# Shaping an antibody against a Trm112 family protein

An arginine, the second of an adjacent pair near the N terminus, stands out on this Trm112 family protein from a Xanthomonadales bacterium. Its long, charged side chain lies beside a leucine-rich strand and a largely hydrophobic loop. The binder is an antibody Fv. Every structure here is modeled, so read each effect on binding as a prediction rather than a measurement.

Target: MDRRLLEILCCPATRVALRPVDREGLDRLNQQIRQGDVRRIDGAVQVDDLQEALITVDAQRIYRIDDGIPVLLADEGIAGSQFPEFR

Starting design: VH: QVQLVQSGGGLVQPGGSLRVSCAASGFTLRYAVMDWVRQAPGKGFEWVGRSSSKVYTETTEYAASVRGRFTISRHTSEDLLYLELNTVKTEDTAVYFCARVNLIIEDGSLYADALNIWGQGTMVTVSS VL: DIQMTQSPSSVSASVGDRVIITCRASQGISDYVAWYQQKPGRAPRLLIYDASNLQSGVPSRFSGRGSGTEFTLTINSLQPEDFATYYCQQDSSSPYTFGGGTKVEIK

Here is the predicted structure of the unmutated complex.
Amino acid sequence: MDRRLLEILCCPATRVALRPVDREGLDRLNQQIRQGDVRRIDGAVQVDDLQEALITVDAQRIYRIDDGIPVLLADEGIAGSQFPEFR
Amino acid sequence: QVQLVQSGGGLVQPGGSLRVSCAASGFTLRYAVMDWVRQAPGKGFEWVGRSSSKVYTETTEYAASVRGRFTISRHTSEDLLYLELNTVKTEDTAVYFCARVNLIIEDGSLYADALNIWGQGTMVTVSS
Amino acid sequence: DIQMTQSPSSVSASVGDRVIITCRASQGISDYVAWYQQKPGRAPRLLIYDASNLQSGVPSRFSGRGSGTEFTLTINSLQPEDFATYYCQQDSSSPYTFGGGTKVEIK
């Protein structure tokens, strides 16, 4: 085991595995965020562009990465139902 | 932009206590992995300890030289990281730096890496 | 603990020179080495991570090599702003130890 390993990345709500959102997906995410149409699961409107993001392998939940730091809180995720193109 | 701004420090007598603070801006301390590193005058660096976020496998690690005497803590709602130095010795005299551990995401895992953001340093002098 | 032995302790060099700094680990650490630059009275700056990866914003005249126990930092054409002290650090396992440093001075 790599001694630098901090965590195996899983969805905090469902424990489903996570993968990076690619550059094309991130651009589409940010386009909708700028339109004011993206809500976090807790109901808050996502205001800022995402620098990077993770998505569950079933595309049900999206989590932002802020300056290289994954924000793995269930309530601050974005429901994947808003982005059927990620399937 | 992303930065770490330190405060505190100063002169303390052997056996005394003092706190060094590190304020994060441009990122959320809550999820960050943070190190304290010290540099004695005219010397190289000694790693002091690491505080991992509770969002990951929660750990706080200390160098043997400070374990039991120093405490790393956080006030995450204000993006503050602390190093409390207790029962200080003259050999604790150093500039103390806080630094952010770079995180690498690879194949569904999160790894700690090098120290990519450093505070400006805070001098602590332990003298009678 | 993993000991990092850094050499040389100092080097006198001229602008345009090639400078090579070496770190040796007391045990195998894969490529888990970082290199830092520190100017007097300043915080260190990360140059190289994972032995060979250039940190964003660092000039390409800096390069790193190595794996296992032997690691080098190379400055291919020394510039006036490169006169500083350089440190390696292993990040394989705690305590995350540093080399003793190499001071690069104007000849």

H: and L: mark the binder's heavy and light chains, each numbered sequentially, and residues without a prefix belong to the target.

At the start, CDR-H3 pairs its backbone with the target's through H:G108, H:L110 and H:A112. H:D113 and L:D50 form salt bridges with the arginine, R4, while H:Y31 and H:L103 rest on the loop at I69. This design is the first lead.

## Mutant 1

Carrying H:Y56N + H:L110M + L:D50S, the binder is predicted to be impaired relative to the current lead. In CDR-H2, H:Y56 packs on E7 and hydrogen-bonds to the P70 backbone, but the shorter asparagine holds neither. Serine in CDR-L2 reduces the R4 salt bridge to a hydrogen bond. Methionine preserves the contacts of H:L110, so the other changes are likelier culprits.

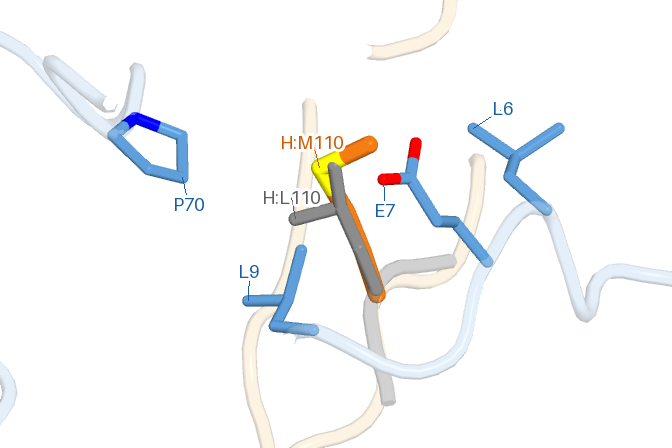
H:L110M beside L6, E7, L9 and P70, with the old side chain gray, the new one orange and the target's residues blue. These views use one predicted model apiece and draw its polar contacts as dashes; the text counts only contacts that most of the models share.

## Mutant 2

Now H:L103H versus the current lead: the mutant is predicted to bind more weakly. This CDR-H3 position still touches I69, although H:T57 loses its hydrogen bond to the L6 backbone. A polar imidazole probably suits the greasy loop less well than leucine does.

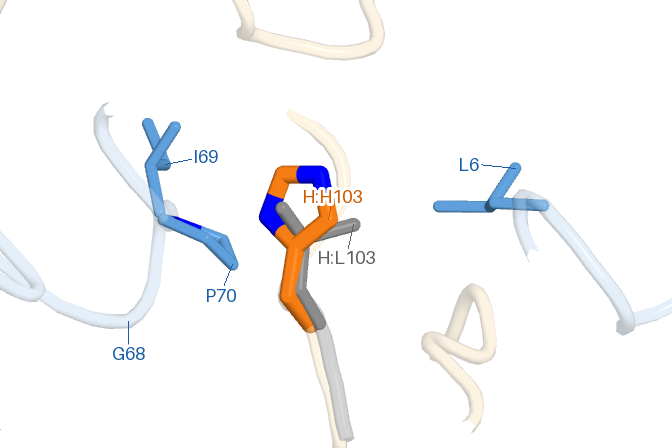
H:L103H with L6, G68, I69 and P70.

## Mutant 3

For H:T57E + H:I105V + H:L110H, predicted binding is much lower, and no reliable pose emerges. In the lead, H:T57 hydrogen-bonds to E7, so glutamate could bring like charges together. Valine shortens a side chain resting on L9 and I65, and histidine puts polarity among L6, L9 and P70. Any of these could contribute.

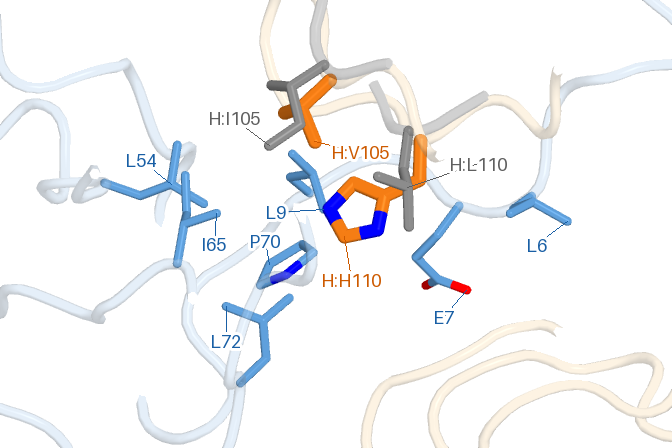
H:L110H + H:I105V laid onto the lead's pose, near L6, L9, I65 and P70.

## Mutant 4

With H:R100Y + H:S109D + L:D50F, modeled binding suffers badly, leaving the complex uncertain. The aromatics cannot reproduce the salt bridges from H:R100 to D67 and from L:D50 to R4. Aspartate also adds negative charge where H:S109 grazes E7, so charge pairing may be spoiled in several places.

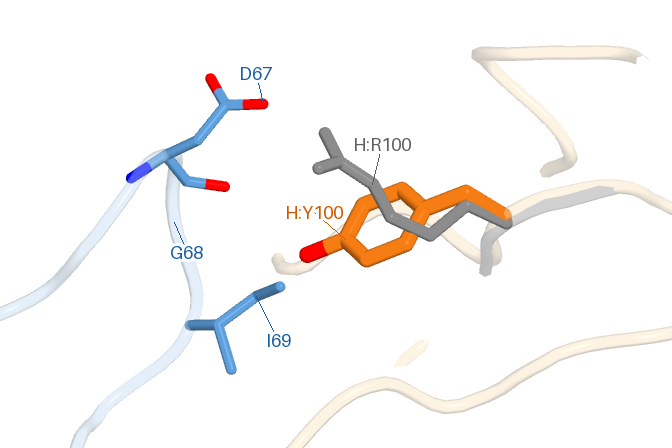
H:R100Y overlaid on the lead's pose, beside D67, G68 and I69.

## Mutant 5

Carrying H:S52D + H:L103D + H:G108S, the binder is predicted to be severely impaired and has no trustworthy placement. The aspartates replace residues near L6 and on I69, where burying charge would be costly. H:G108 bonds to the L9 backbone, and serine may disfavor the shape glycine allows there.

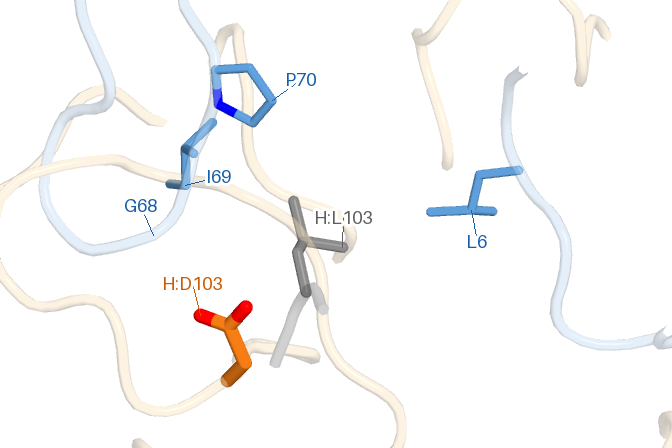
H:L103D placed on the lead's pose, near L6, I69 and P70.

## Mutant 6

H:Y111N against the current lead: the mutant is expected to bind more weakly. The CDR-H3 tyrosine lies across D2, R4 and L5, whereas asparagine only brushes R4, L5 and L6. The H:T57 bond to L6 also goes. This single change suggests that the ring's broad surface matters.

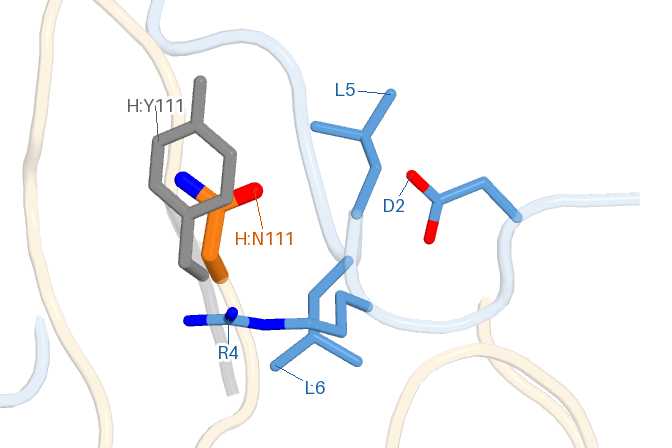
H:Y111N with D2, R4, L5 and L6.

## Mutant 7

For H:Y56W + H:Y111N + L:D50E, computed binding is far lower, with no dependable pose. H:Y111N is already unfavorable alone. Tryptophan's bulk near E7 and P70, or glutamate's extra length at R4, may deepen the loss even though each conserves the original chemistry.

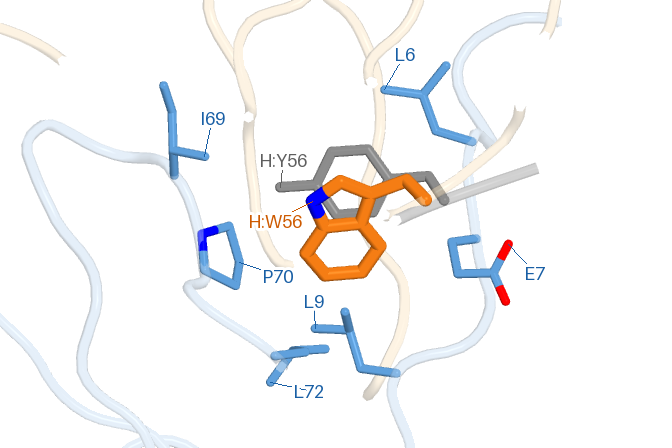
H:Y56W with L6, E7, P70 and L72.

## Mutant 8

With H:A112V + L:S92T + L:S93P, predicted binding is essentially unaffected. Valine keeps alanine's backbone bond to R4 and its contact with L6, and adds packing on R4. In CDR-L3, threonine reaches M1 and R4, while proline trades R3 for M1. Losses elsewhere, including H:Y111 against D2, may offset these gains. The lead stays.

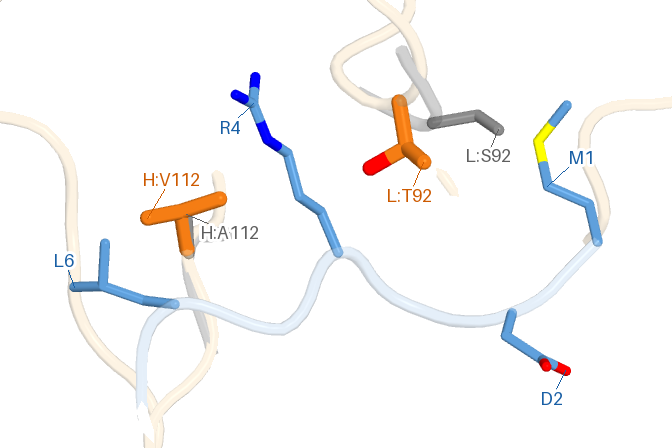
H:A112V + L:S92T with M1, D2, R4 and L6.

## Mutant 9

Carrying H:L103F, the binder is about unchanged in predicted binding. Phenylalanine extends leucine's contact with I69 to L6 and P70, but H:I105 slips off I65. Set beside histidine, this suggests that nonpolar character matters more here than extra size. Leucine is retained.

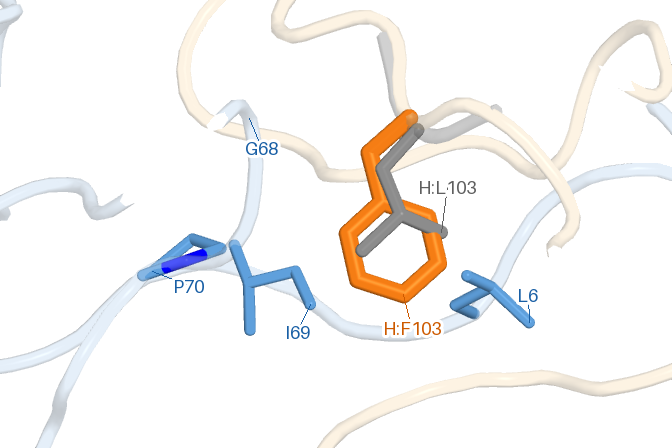
H:L103F with L6, G68, I69 and P70.

## Mutant 10

Next, H:Y31F + H:I105F + H:D113P versus the current lead: the mutant is predicted to bind far more weakly, without a credible pose. The CDR-H1 change removes just a hydroxyl from the ring on I69, V71 and L73. Phenylalanine at H:105 could crowd L9 and I65, while proline eliminates an R4 salt bridge and constrains CDR-H3. Their effects cannot be separated.

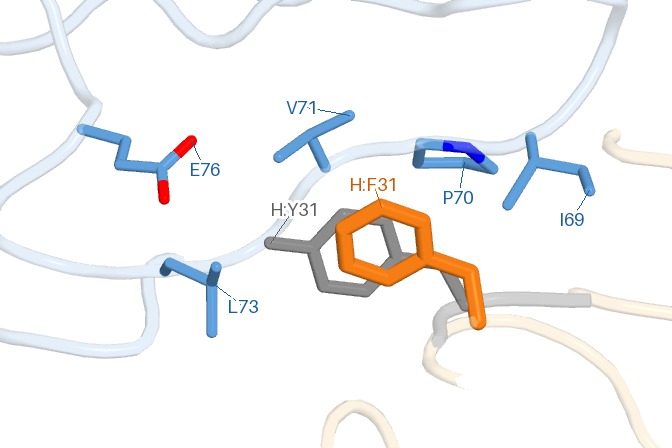
H:Y31F with I69, P70, V71 and L73.

## Mutant 11

For H:R30N + H:G108P + L:S92D, expected binding is much lower and the pose is unresolved. H:R30 only skims L73, as L:S92 does R3 and R4. Suspicion therefore falls on proline, which lacks an amide hydrogen and could disrupt the backbone pairing of H:G108 with L9.

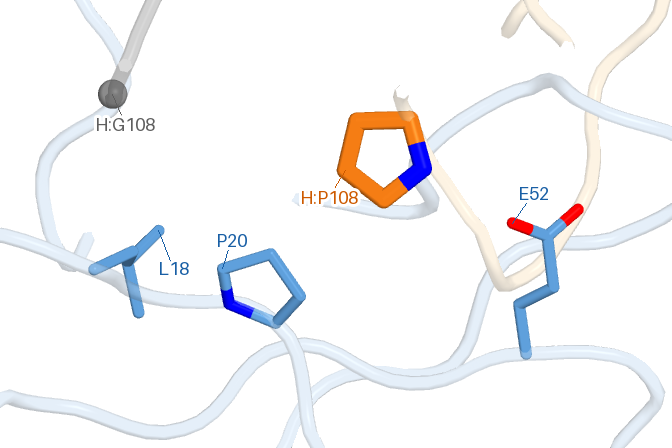
H:G108P superposed on the lead's pose, with L18, P20 and E52.

## Mutant 12

With H:V55Q, predicted binding improves. The CDR-H2 valine grazes L72, and glutamine grazes E7 as well, while H:T57 loses a hydrogen bond to E7. These contacts do not explain the gain, though a polar side chain may suit this edge position. The mutant becomes the current lead.

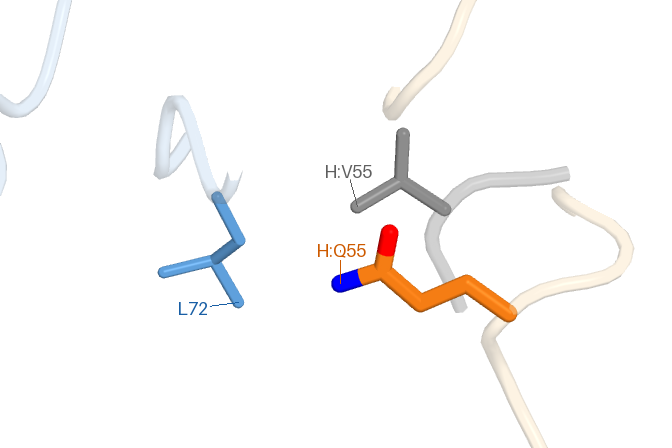
H:V55Q beside L72.

## Mutant 13

Carrying H:T28R + H:Q55V + H:D113G, the binder is predicted to be greatly impaired. H:28 makes no lasting contact either way, and restoring valine undoes the previous favorable change. Glycine removes the H:D113 salt bridge to R4, which now meets H:T59 and H:E61, while L:Y32 loses its hydrogen bond to D2 and its packing on R4. The reversal and this rearrangement plausibly both hurt.

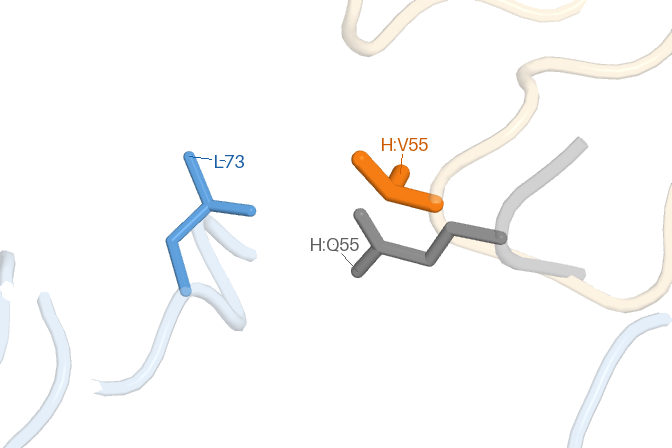
H:Q55V near L73, with the old binder laid onto the new pose.

## Mutant 14

H:R30K + H:Y31F + H:T57S versus the current lead: the mutant is predicted to bind more tightly. Lysine skims L73 as arginine does. Phenylalanine keeps V71 and L73 and exchanges I69 for L72, a fitting nonpolar neighborhood. Serine hydrogen-bonds to E7 in place of threonine's bond to the L6 backbone. No change earns individual credit, but H:Y31F, also present in mutant 10, is evidently tolerated here. All three join the lead.

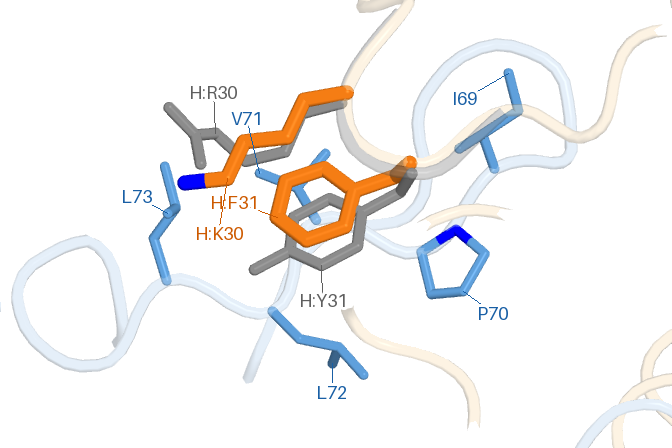
H:Y31F + H:R30K with I69, V71, L72 and L73.

## Mutant 15

For H:I105V + H:A112G + L:D91E, modeled binding is lower. Valine keeps L9 and I65 but no longer reaches P70. Glycine loses alanine's backbone bond to R4 and its packing on L6, perhaps through added flexibility. In CDR-L3, glutamate gives up a faint contact with R4. Trimming CDR-H3 probably loosens the fit.

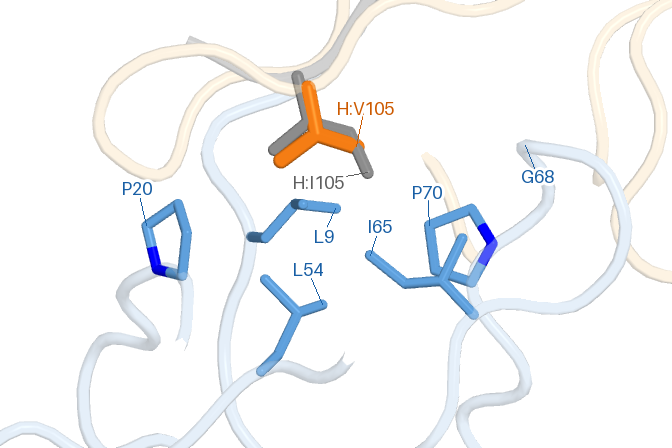
H:I105V with L9, I65, G68 and P70.

## Mutant 16

With H:A114G + L:Y32Q + L:S92T, predicted binding improves. H:114 has no stable target contact before or after. In CDR-L1, tyrosine bonds to D2 and packs on D2 and R4, whereas glutamine lies along R3 and R4 and hydrogen-bonds to the R4 backbone. Threonine settles on M1.

Elsewhere, H:Q55 now bonds to the backbone of P70 and L72, while H:F31 leaves L72 and H:L110 leaves P70. The new backbone bonds may outweigh that lost packing, though no change is isolated. All three are kept.

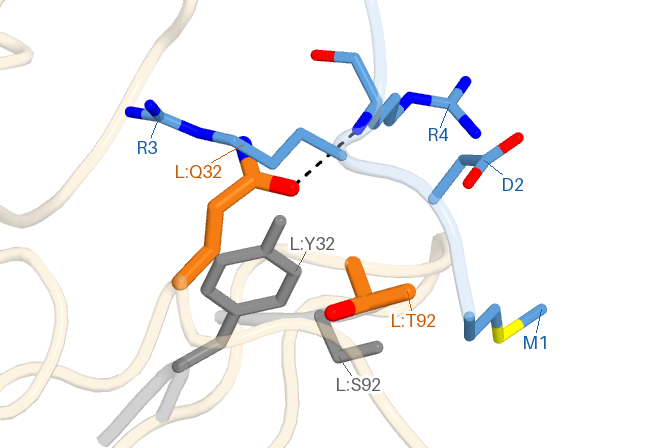
L:Y32Q + L:S92T with M1, D2, R3 and R4.

## What the predictions favor

Mutant 16 is the best design overall, with a confidently modeled interface and far better predicted binding than the start. It carries H:R30K + H:Y31F + H:V55Q + H:T57S + H:A114G + L:Y32Q + L:S92T.

Final design: VH: QVQLVQSGGGLVQPGGSLRVSCAASGFTLKFAVMDWVRQAPGKGFEWVGRSSSKQYSETTEYAASVRGRFTISRHTSEDLLYLELNTVKTEDTAVYFCARVNLIIEDGSLYADGLNIWGQGTMVTVSS VL: DIQMTQSPSSVSASVGDRVIITCRASQGISDQVAWYQQKPGRAPRLLIYDASNLQSGVPSRFSGRGSGTEFTLTINSLQPEDFATYYCQQDTSSPYTFGGGTKVEIK

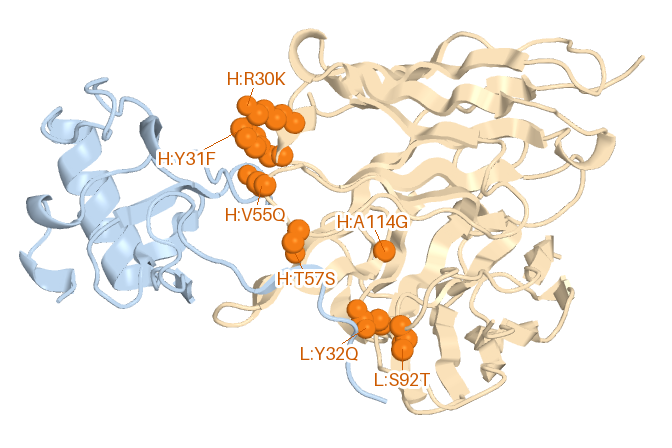
The whole final complex, with the target pale blue, the binder pale orange and side chains that differ from the start as orange spheres.

The predictions favor a CDR-H3 that pairs its backbone with L6, E7 and L9 through H:G108 and H:L110. Around that pairing, the target's hydrophobic surface calls for nonpolar partners: leucine or phenylalanine at H:103 on I69, isoleucine at H:105 on L9, I65 and P70, and leucine at H:110 on L6 and L9. Aromatic rings suit H:31 on V71 and L73, H:56 on E7, and H:111 on R3, R4 and L5.

At the edges, the models favor hydrogen-bonding side chains: glutamine at H:55 and L:32 for exposed target backbone, and serine at H:57 for E7. Charges should be complementary. In the final model, H:R100 meets D67, H:E61 meets R4, and H:E106 and L:D50 meet R3, although the arginines' partners shift between models.

The clearest things to avoid are polarity at H:103 and a small replacement for H:Y111. Combined changes give less certain warnings against replacing H:G108, putting proline in CDR-H3, trimming its packing side chains, or altering H:R100, H:D113 and L:D50.